Nanobody substitutions against a cyanobacterial acyl carrier protein

The target is an acyl carrier protein from Cyanophyceae, one of a family of small proteins that carry growing acyl chains between enzymes. Its binding site is an acidic stretch of helix and loop with a few hydrophobic side chains. All structures and effects on binding here are computational predictions, not measurements.

Target sequence: MGHENNQTKEAIEEWLISYLAENLEMNQDEIDVDIPFDRYGLDSSTAIMMTGDLRDFIGFEIDETLPYDYPTIESLSQYLFDAQNNQSK

Starting nanobody, numbered sequentially along the chain: QVQLVESGGGLVQPGGSLRLSCAASGSLSSISRVGWYRQAPGKQRELVAHISRRGRAKYADSVKGRFTISRDNAKNTVYLQMNSLKPEDTAVYYCNEGELERVGKRMLLFPADDSWGQGTQVTVSS

In silico complex, binder last:
């Protein structure tokens, strides 16, 4: 079930950094927020899994194509930070 | 494309300091990463340091603790502060934009274009 507490942009960025580092078996020092996901060699199945796990973390529905529209940790985190604020309409 | 222009080189004694400037012709915030490189006569150009848009810096082992890269988006400039200079630091220094790409378990910097400026000469001699 979704979590209703708002995440900071920094918390979302940290989650994504940890997720990529673990999934790619890289040191977190190698992950930066301004690098496009495709530069890491992230394939589409991993991107889809990431959106599923990200949904559980942020607590609302997200489109599985989102990492293509917002292709860096920085841009995706900004979008999600803004989107969570719009969930209480 | 944003052009980068190097300046600030000079002749200095061993142990001295210089600050190099990499001035952008447009908004520096549109460039994700800037690298400083150097090329000594008869040698290949080598990466010295690089800095992300958010200011995260990395250094070659040969310059760690002596060189500091920084960026000032208000002045559209990236700096390389060089302290404790040695004769082996003598080279033409260049800045260029670049992108990180995964190679194995590492992210390596590749220049985003292969167009290089005039560079700025640093000479360290006793």
């Amino acid at each position: 079930m979704g979590h209703e507490n708002n995440q900071t942009k920094e918390a979302i960025e940290e989650w994504l950094i940890s997720y990529l580092a673990e999934n790619l078996e890289m040191n977190q020092d190698e992950i930066d927020v301004d690098i496009p996901f495709d530069r890491y060699g992230l394939d589409s199945s991993t991107a889809i899994m990431m959106t599923g796990d990200l949904r559980d973390f942020i607590g609302f529905e997200i489109d599985e194509t989102l990492p293509y529209d917002y292709p860096t940790i920085e841009s995706l985190s900004q979008y999600l930070f803004d989107a969570q604020n719009n969930q209480s309409k | 494309q944003v052009q980068l222009v190097e300046s600030g080189g000079g002749l200095v004694q061993p142990g001295g300091s210089l600050r190099l400037s990499c001035a952008a012709s447009g908004s520096l915030s549109s460039i994700s990463r800037v690298g400083w490189y150097r090329q000594a006569p008869g040698k290949q150009r080598e990466l010295v340091a690089h800095i992300s848009r958010r200011g995260r810096a990395k250094y070659a082992d040969s310059v760690k603790g002596r060189f500091t890269i920084s960026r000032d988006n208000a002045k559209n400039t990236v700096y390389l502060q060089m302290n404790s200079l040695k004769p082996e630091d003598t080279a033409v220094y260049y800045c260029n934009e670049g992108e990180l790409e995964r190679v194995g378990k590492r992210m390596l910097l590749f220049p985003a274009d292969d167009s290089w400026g005039q560079g700025t000469q640093v000479t360290v001699s006793s």

Initially, the binder's CDR1 (Arg33) and CDR2 (Arg53, Arg54) form salt bridges with target carboxylates, while CDR3 lies against target Leu24, Met26, Ile35, Arg39 and Tyr40. Each variant is compared with the baseline, the best design so far. Substitutions are always in the binder.

With p.Arg56Val + p.Lys58Ser, predicted affinity decreases sharply. In CDR2, baseline Arg56 grazes target Ile31, Asp32 and Val33, and Lys58 hydrogen-bonds to the backbone of target Asp29. The variant has no reliable pose, perhaps because two positive charges are removed beside an acidic surface.

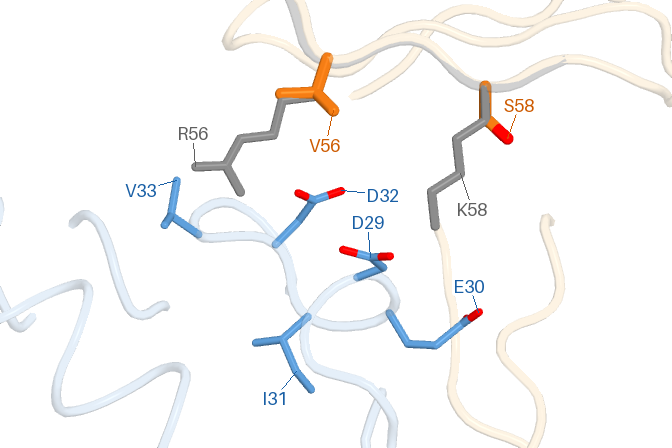
Substitutions p.Arg56Val + p.Lys58Ser overlaid on the baseline pose near target Asp29 to Val33, with old side chains gray, new ones orange and target residues blue. Dashes in these pictures mark polar contacts in a single prediction; a bond that most other predictions lack is treated as absent in the text.

The CDR3 pair p.Glu101Arg + p.Lys105Pro also brings a large decrease in predicted affinity. Glu101 forms a salt bridge with target Arg39, so the charge reversal could turn attraction into repulsion. Lys105 only brushes the target, but proline may distort the loop. No dependable placement emerges.

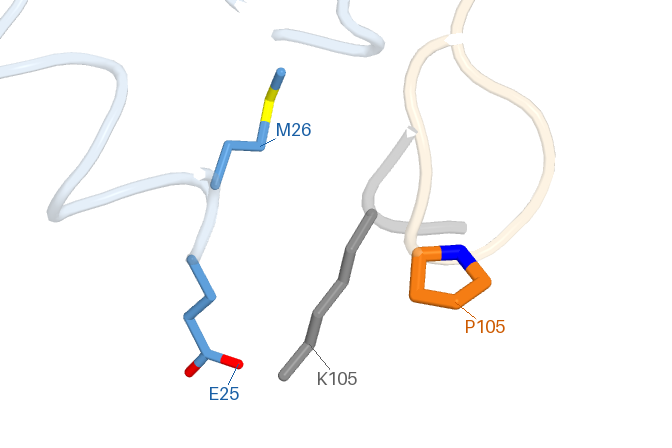
Substitution p.Lys105Pro near target Glu25 and Met26.

For p.Arg54Ser + p.Arg106Gly, predicted affinity decreases. Baseline Arg54 pairs with target Glu13 and rests on Val33 and Glu74, while CDR3's Arg106 lies against target Glu30. The variant's pose is uncertain, but neither replacement offers the same reach or charge.

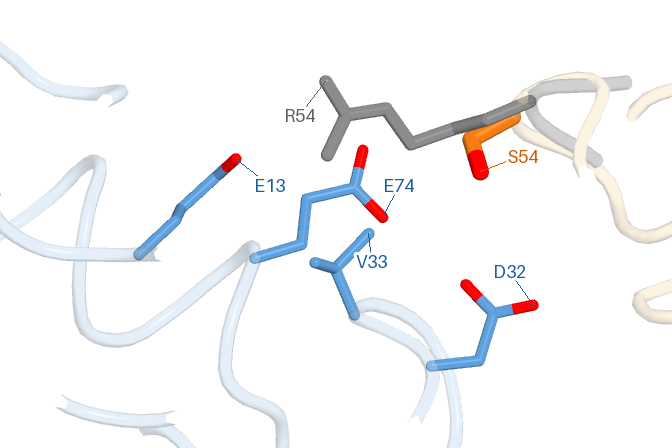
Substitution p.Arg54Ser with target Glu13, Asp32, Val33 and Glu74.

With p.Arg56Gly + p.Glu99Tyr, predicted affinity increases, and this variant becomes the baseline. In CDR3, Glu99 only skims target Arg39, whereas Tyr99 packs against both Arg39 and Ile35. Gly56 sits lightly by target Asp29, and the pose shifts. Binder Ser32 gains a hydrogen bond to target Asp34, Arg33 one to the Asp29 backbone, and Arg54 a salt bridge to Glu14. Arg33 loses its Asp34 bridge, Lys58 its backbone bond and Leu100 its Ile35 contact. Either the aromatic packing or the room left by glycine could be responsible.

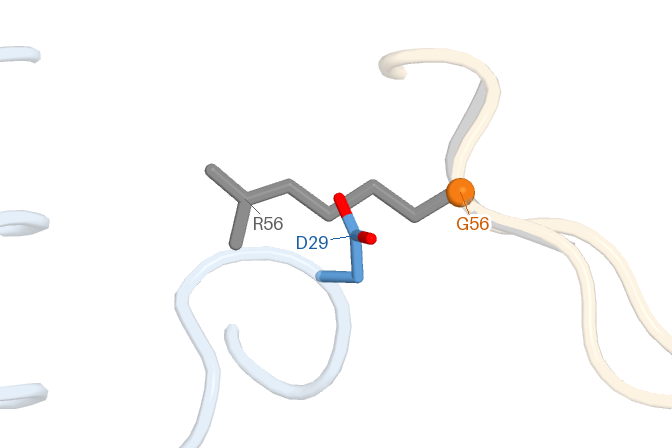
Substitution p.Arg56Gly beside target Asp29, with the old binder overlaid on the new pose.

Predicted affinity decreases steeply for p.Ser32Asp + p.Arg102Asn. Aspartate would put a negative charge where Ser32 bonds to target Asp34. In CDR3, Arg102 hydrogen-bonds to the backbone of target Leu24 and Tyr40, packs against Tyr40 and makes a main-chain bond with Arg39. Asparagine is probably too short to do all this, though the variant cannot be placed reliably.

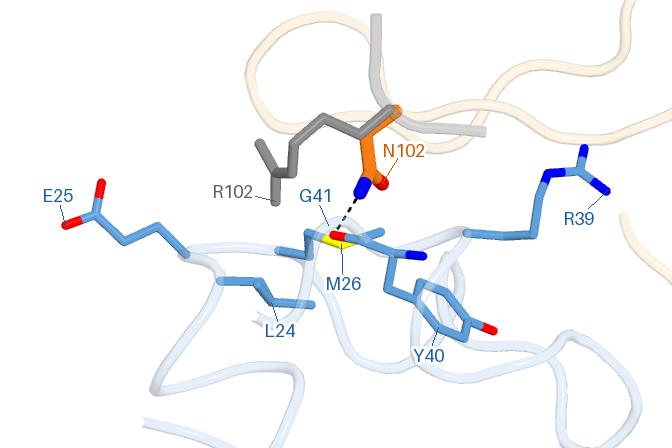
Substitution p.Arg102Asn near target Leu24, Met26, Arg39 and Tyr40.

At the same positions, p.Ser32Glu + p.Arg102Gly gives a large decrease in predicted affinity. Glutamate again brings like charge toward target Asp34, and glycine removes the side chain that reaches Leu24 and Tyr40. The pose is unresolved.

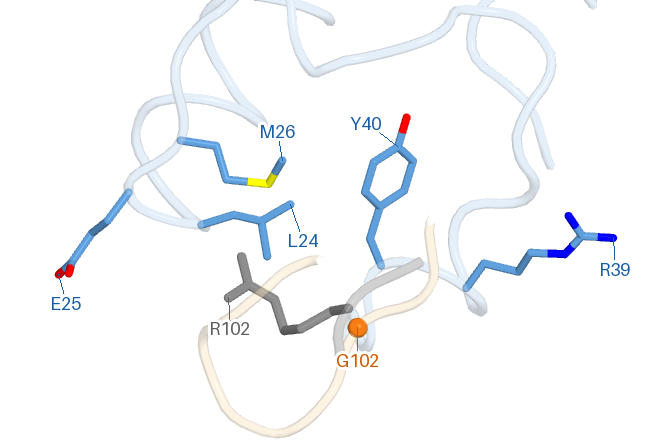
Substitution p.Arg102Gly near target Leu24, Met26, Arg39 and Tyr40.

Under p.Ser52Glu + p.Arg106Asp, predicted affinity decreases markedly. In CDR2, Ser52 grazes target Asp29 and Asp32, while Glu52 presses against Asp29. Position 106 makes no stable contact before or after. Binder Ser32 switches from target Asp34 to Asp32, Arg33 stops packing on Asp32, and Arg54 trades its Glu14 bridge for contact with Asp29. The added negative charge may unsettle the fit.

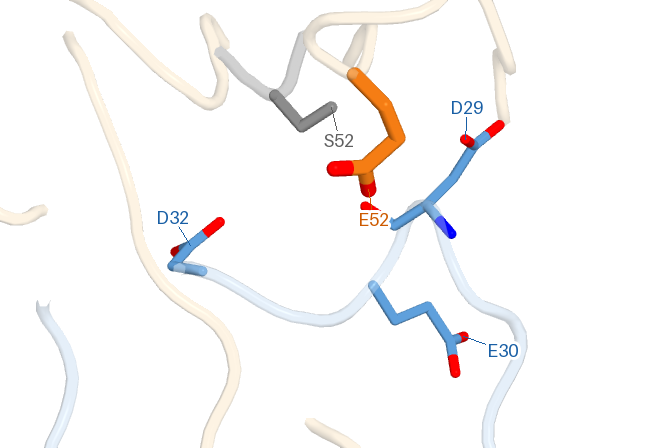
Substitution p.Ser52Glu with target Asp29, Glu30 and Asp32.

The pairing p.Ser52Glu + p.Asp113Gly likewise shows a large decrease in predicted affinity. CDR3's Asp113 has no consistent target contact and the variant has no trustworthy pose, so the contacts leave this unexplained.

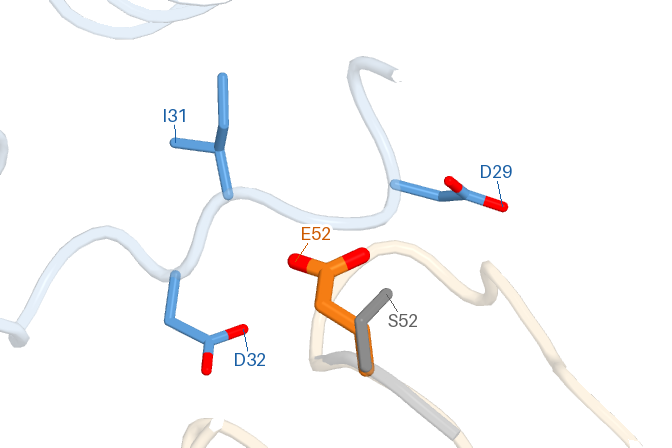
Substitution p.Ser52Glu near target Asp29, Ile31 and Asp32.

With p.Gly56His + p.Met107Leu, predicted affinity decreases strongly. His56 packs against target Asp29 and hydrogen-bonds to it, and in CDR3 Leu107 keeps methionine's contacts with target Met26, Glu30 and Tyr40. However, binder Arg54 loses both target Glu14 and Ile17, suggesting that a local gain costs more nearby.

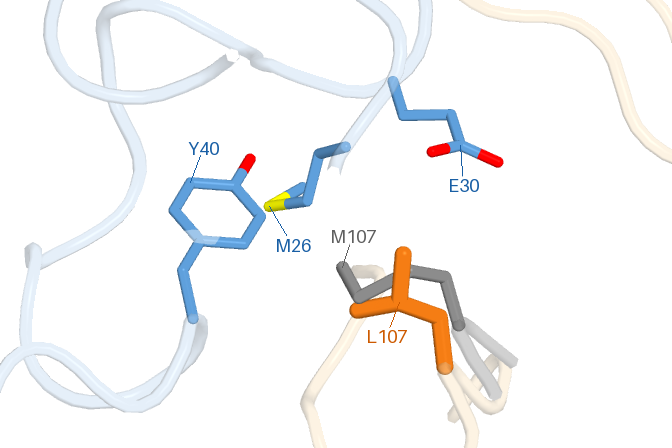
Substitution p.Met107Leu against target Met26, Glu30 and Tyr40.

A large decrease in predicted affinity follows p.Arg33Ile + p.Tyr99Phe. Isoleucine cannot reproduce Arg33's salt bridge to target Asp32 or its side-chain hydrogen bonding. Phenylalanine keeps the ring that meets target Ile35 and Arg39, making position 33 the likelier cause, although no credible pose is available to check.

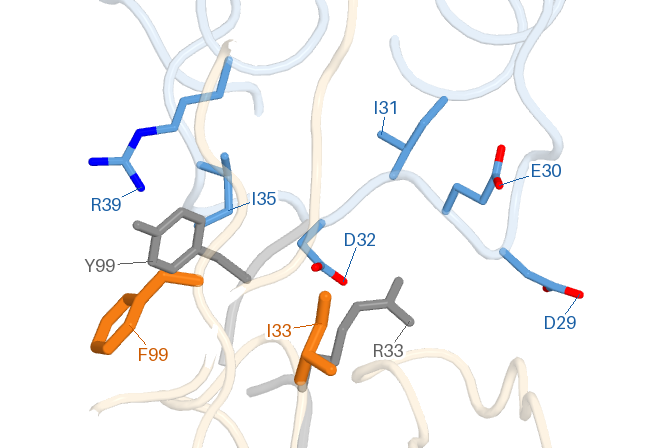
Substitutions p.Arg33Ile + p.Tyr99Phe overlaid on the baseline pose near target Asp29, Asp32, Ile35 and Arg39.

For p.Ser32Ala + p.Arg33Val, predicted affinity decreases greatly. Two nonpolar side chains replace CDR1's partners for target Asp34 and Asp32, presumably a poor match for carboxylates. The binder finds no settled position.

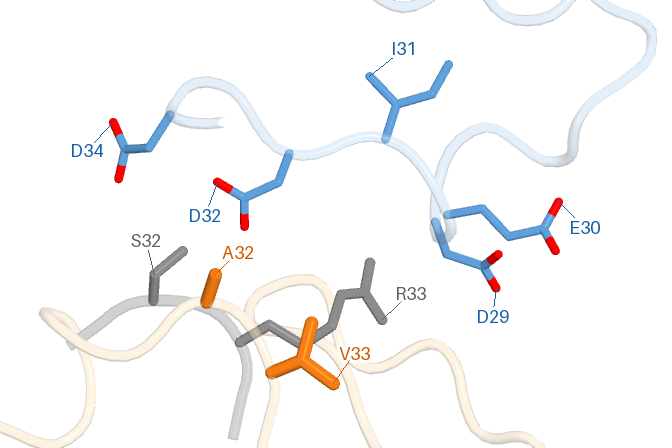
Substitutions p.Ser32Ala + p.Arg33Val near target Asp29, Asp32 and Asp34.

Predicted affinity decreases with p.Gly56Ala + p.Tyr99Arg. Ala56 packs against target Asp29, and binder Arg102 gains contact with target Met26. Arg99 still touches target Ile35 but puts a positive charge close to Arg39, where tyrosine packs without repulsion. This basic spot probably disfavors arginine despite its acidic surroundings.

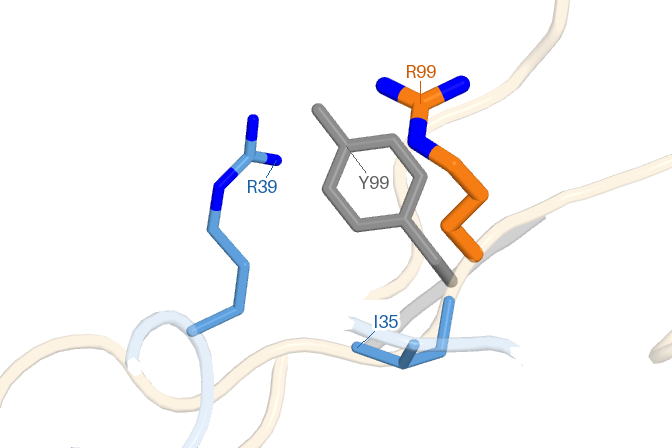
Substitution p.Tyr99Arg beside target Ile35 and Arg39.

With p.Arg53Phe + p.Gly56Asp, the decrease in predicted affinity is large. Baseline Arg53 lightly touches target Asp32, Val33, Asp34 and Glu74, and Gly56 lies by Asp29. Removing a positive charge and adding a negative one plausibly works against this surface, but the pose is indeterminate.

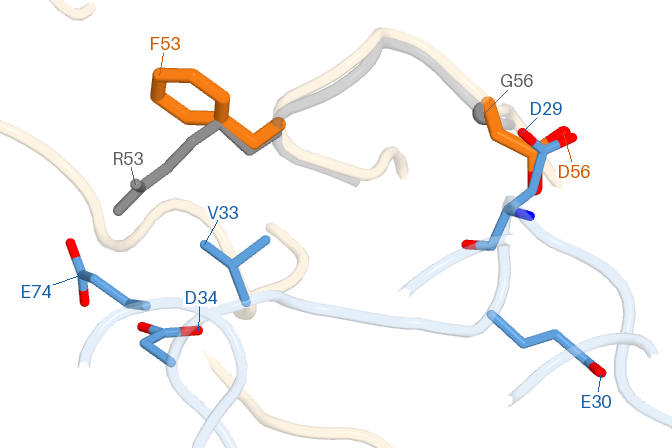
Substitutions p.Arg53Phe + p.Gly56Asp overlaid on the baseline pose near target Asp29, Val33, Asp34 and Glu74.

For p.Ser32Tyr + p.Gly56Met, predicted affinity again decreases sharply. Both put bulk where small residues approach the target, at Asp34 and Asp29 respectively. Crowding is possible, though the variant yields no firm pose.

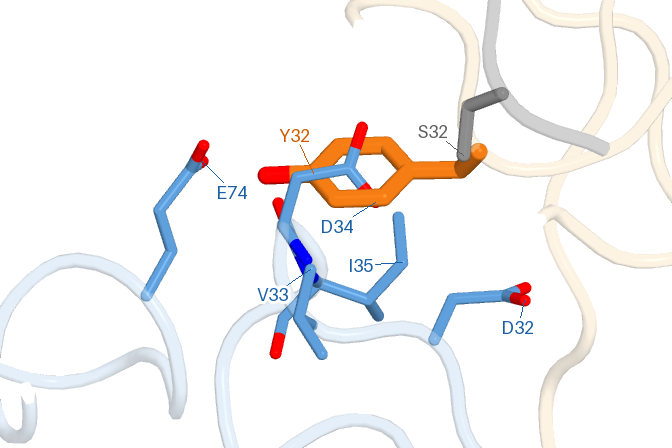
Substitution p.Ser32Tyr overlaid on the baseline pose near target Asp32 to Ile35 and Glu74.

With p.Ser52Glu + p.Leu109Pro, predicted affinity increases, and both substitutions enter the baseline. Glu52 now packs against target Glu30, despite like charge near Asp32. Binder Arg33 regains its bridge to target Asp34 and contacts Ile35, and Arg53 packs against Asp32. The bonds from Ser32 to target Asp34 and from Arg33 to the Asp29 backbone disappear, as does Tyr99's Ile35 contact. Position 109 has no lasting target contact either way. Since Glu52 fares poorly with other partners, Pro109 may help by shaping CDR3, but neither is tested alone.

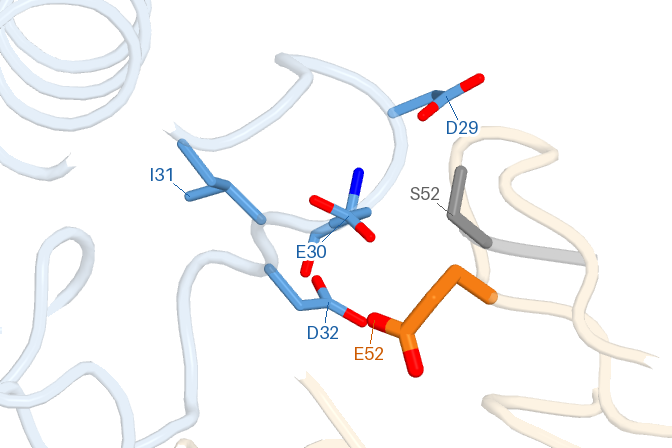
Substitution p.Ser52Glu with target Asp29, Glu30, Ile31 and Asp32.

Predicted affinity decreases heavily for p.Tyr99Lys + p.Arg102Tyr. Lysine would bring positive charge to Tyr99's place against target Arg39, and tyrosine is unlikely to reproduce Arg102's bonds to the backbone of target Leu24 and Tyr40. The variant cannot be positioned with confidence.

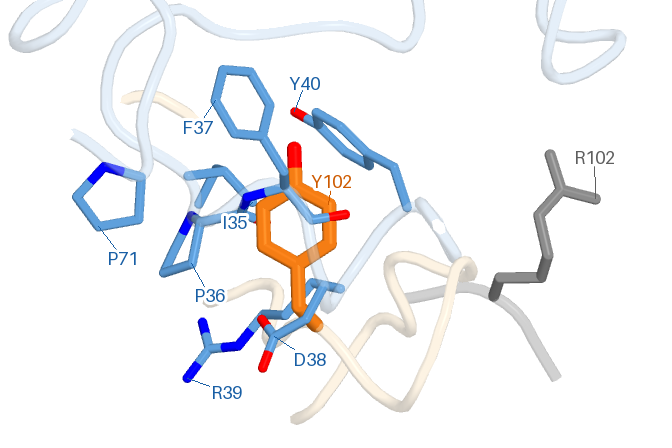
Substitution p.Arg102Tyr overlaid on the baseline pose near target Ile35 to Tyr40 and Pro71.

The pair p.Leu100Tyr + p.Arg102Tyr produces another large decrease in predicted affinity, with no clear pose. Tyr99 is retained, but a ring replaces Leu100 against target Glu30. The recurring loss of Arg102 is the likely common cause.

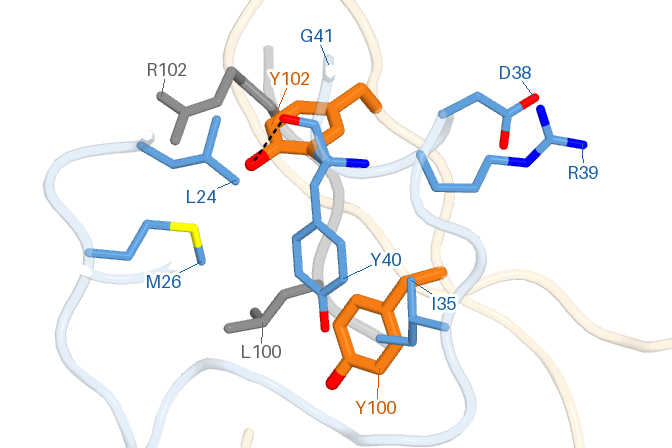
Substitutions p.Leu100Tyr + p.Arg102Tyr near target Leu24, Met26, Ile35, Arg39 and Tyr40.

With p.Gly56Ser + p.Leu100Met, predicted affinity decreases substantially. Baseline Gly56 makes a main-chain hydrogen bond with target Asp29, which Ser56 loses, and position 100 moves from target Glu30 to Ile35. In the shifted pose, binder Arg53 swaps its bridge with target Asp32 for Glu74, Glu101 pairs with Arg39, Arg102 packs against Leu24, and Glu52 leaves Glu30. These gains apparently do not offset loosening CDR2 from the acidic stretch.

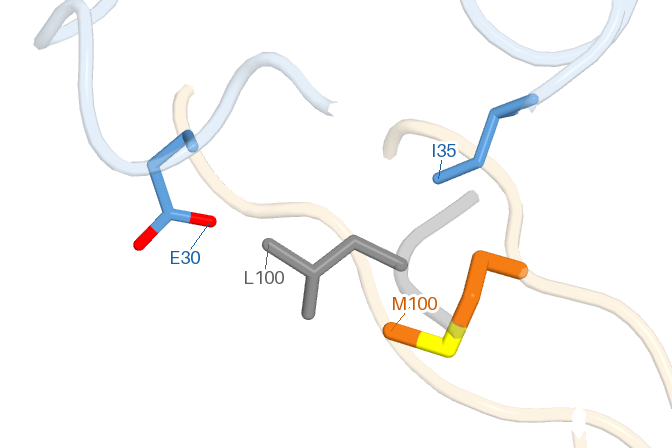
Substitution p.Leu100Met with target Glu30 and Ile35.

The best design overall carries p.Ser52Glu + p.Arg56Gly + p.Glu99Tyr + p.Leu109Pro. Its predicted affinity shows a large increase over the start, with moderate confidence in the modelled interface.

Final sequence: QVQLVESGGGLVQPGGSLRLSCAASGSLSSISRVGWYRQAPGKQRELVAHIERRGGAKYADSVKGRFTISRDNAKNTVYLQMNSLKPEDTAVYYCNEGYLERVGKRMLPFPADDSWGQGTQVTVSS

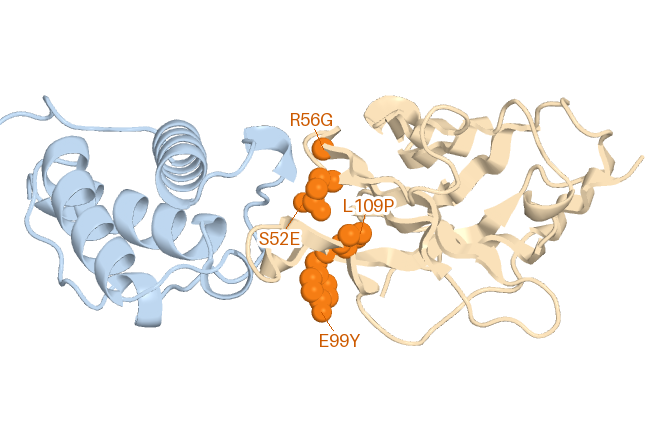
The final complex, with the target pale blue, the binder pale orange and side chains that differ from the start as orange spheres.

The predictions favor arginines at binder positions 33 and 53 for target Asp32 and Asp34, and at 54 for Glu14, with Lys58 pairing with Glu30. They favor glycine at 56, whose backbone bonds to target Asp29. In CDR3, they favor Arg102 reaching the backbone of target Leu24 and Tyr40, an uncharged ring at 99 against Arg39, and hydrophobic Met107 over Met26 and Tyr40. Glu52 is favored only alongside Pro109. They disfavor stripping these arginines, adding a side chain at 56, acidic or bulky residues at 32, and positive charge facing target Arg39. Because every substitution comes paired with another, each single-position preference remains an inference.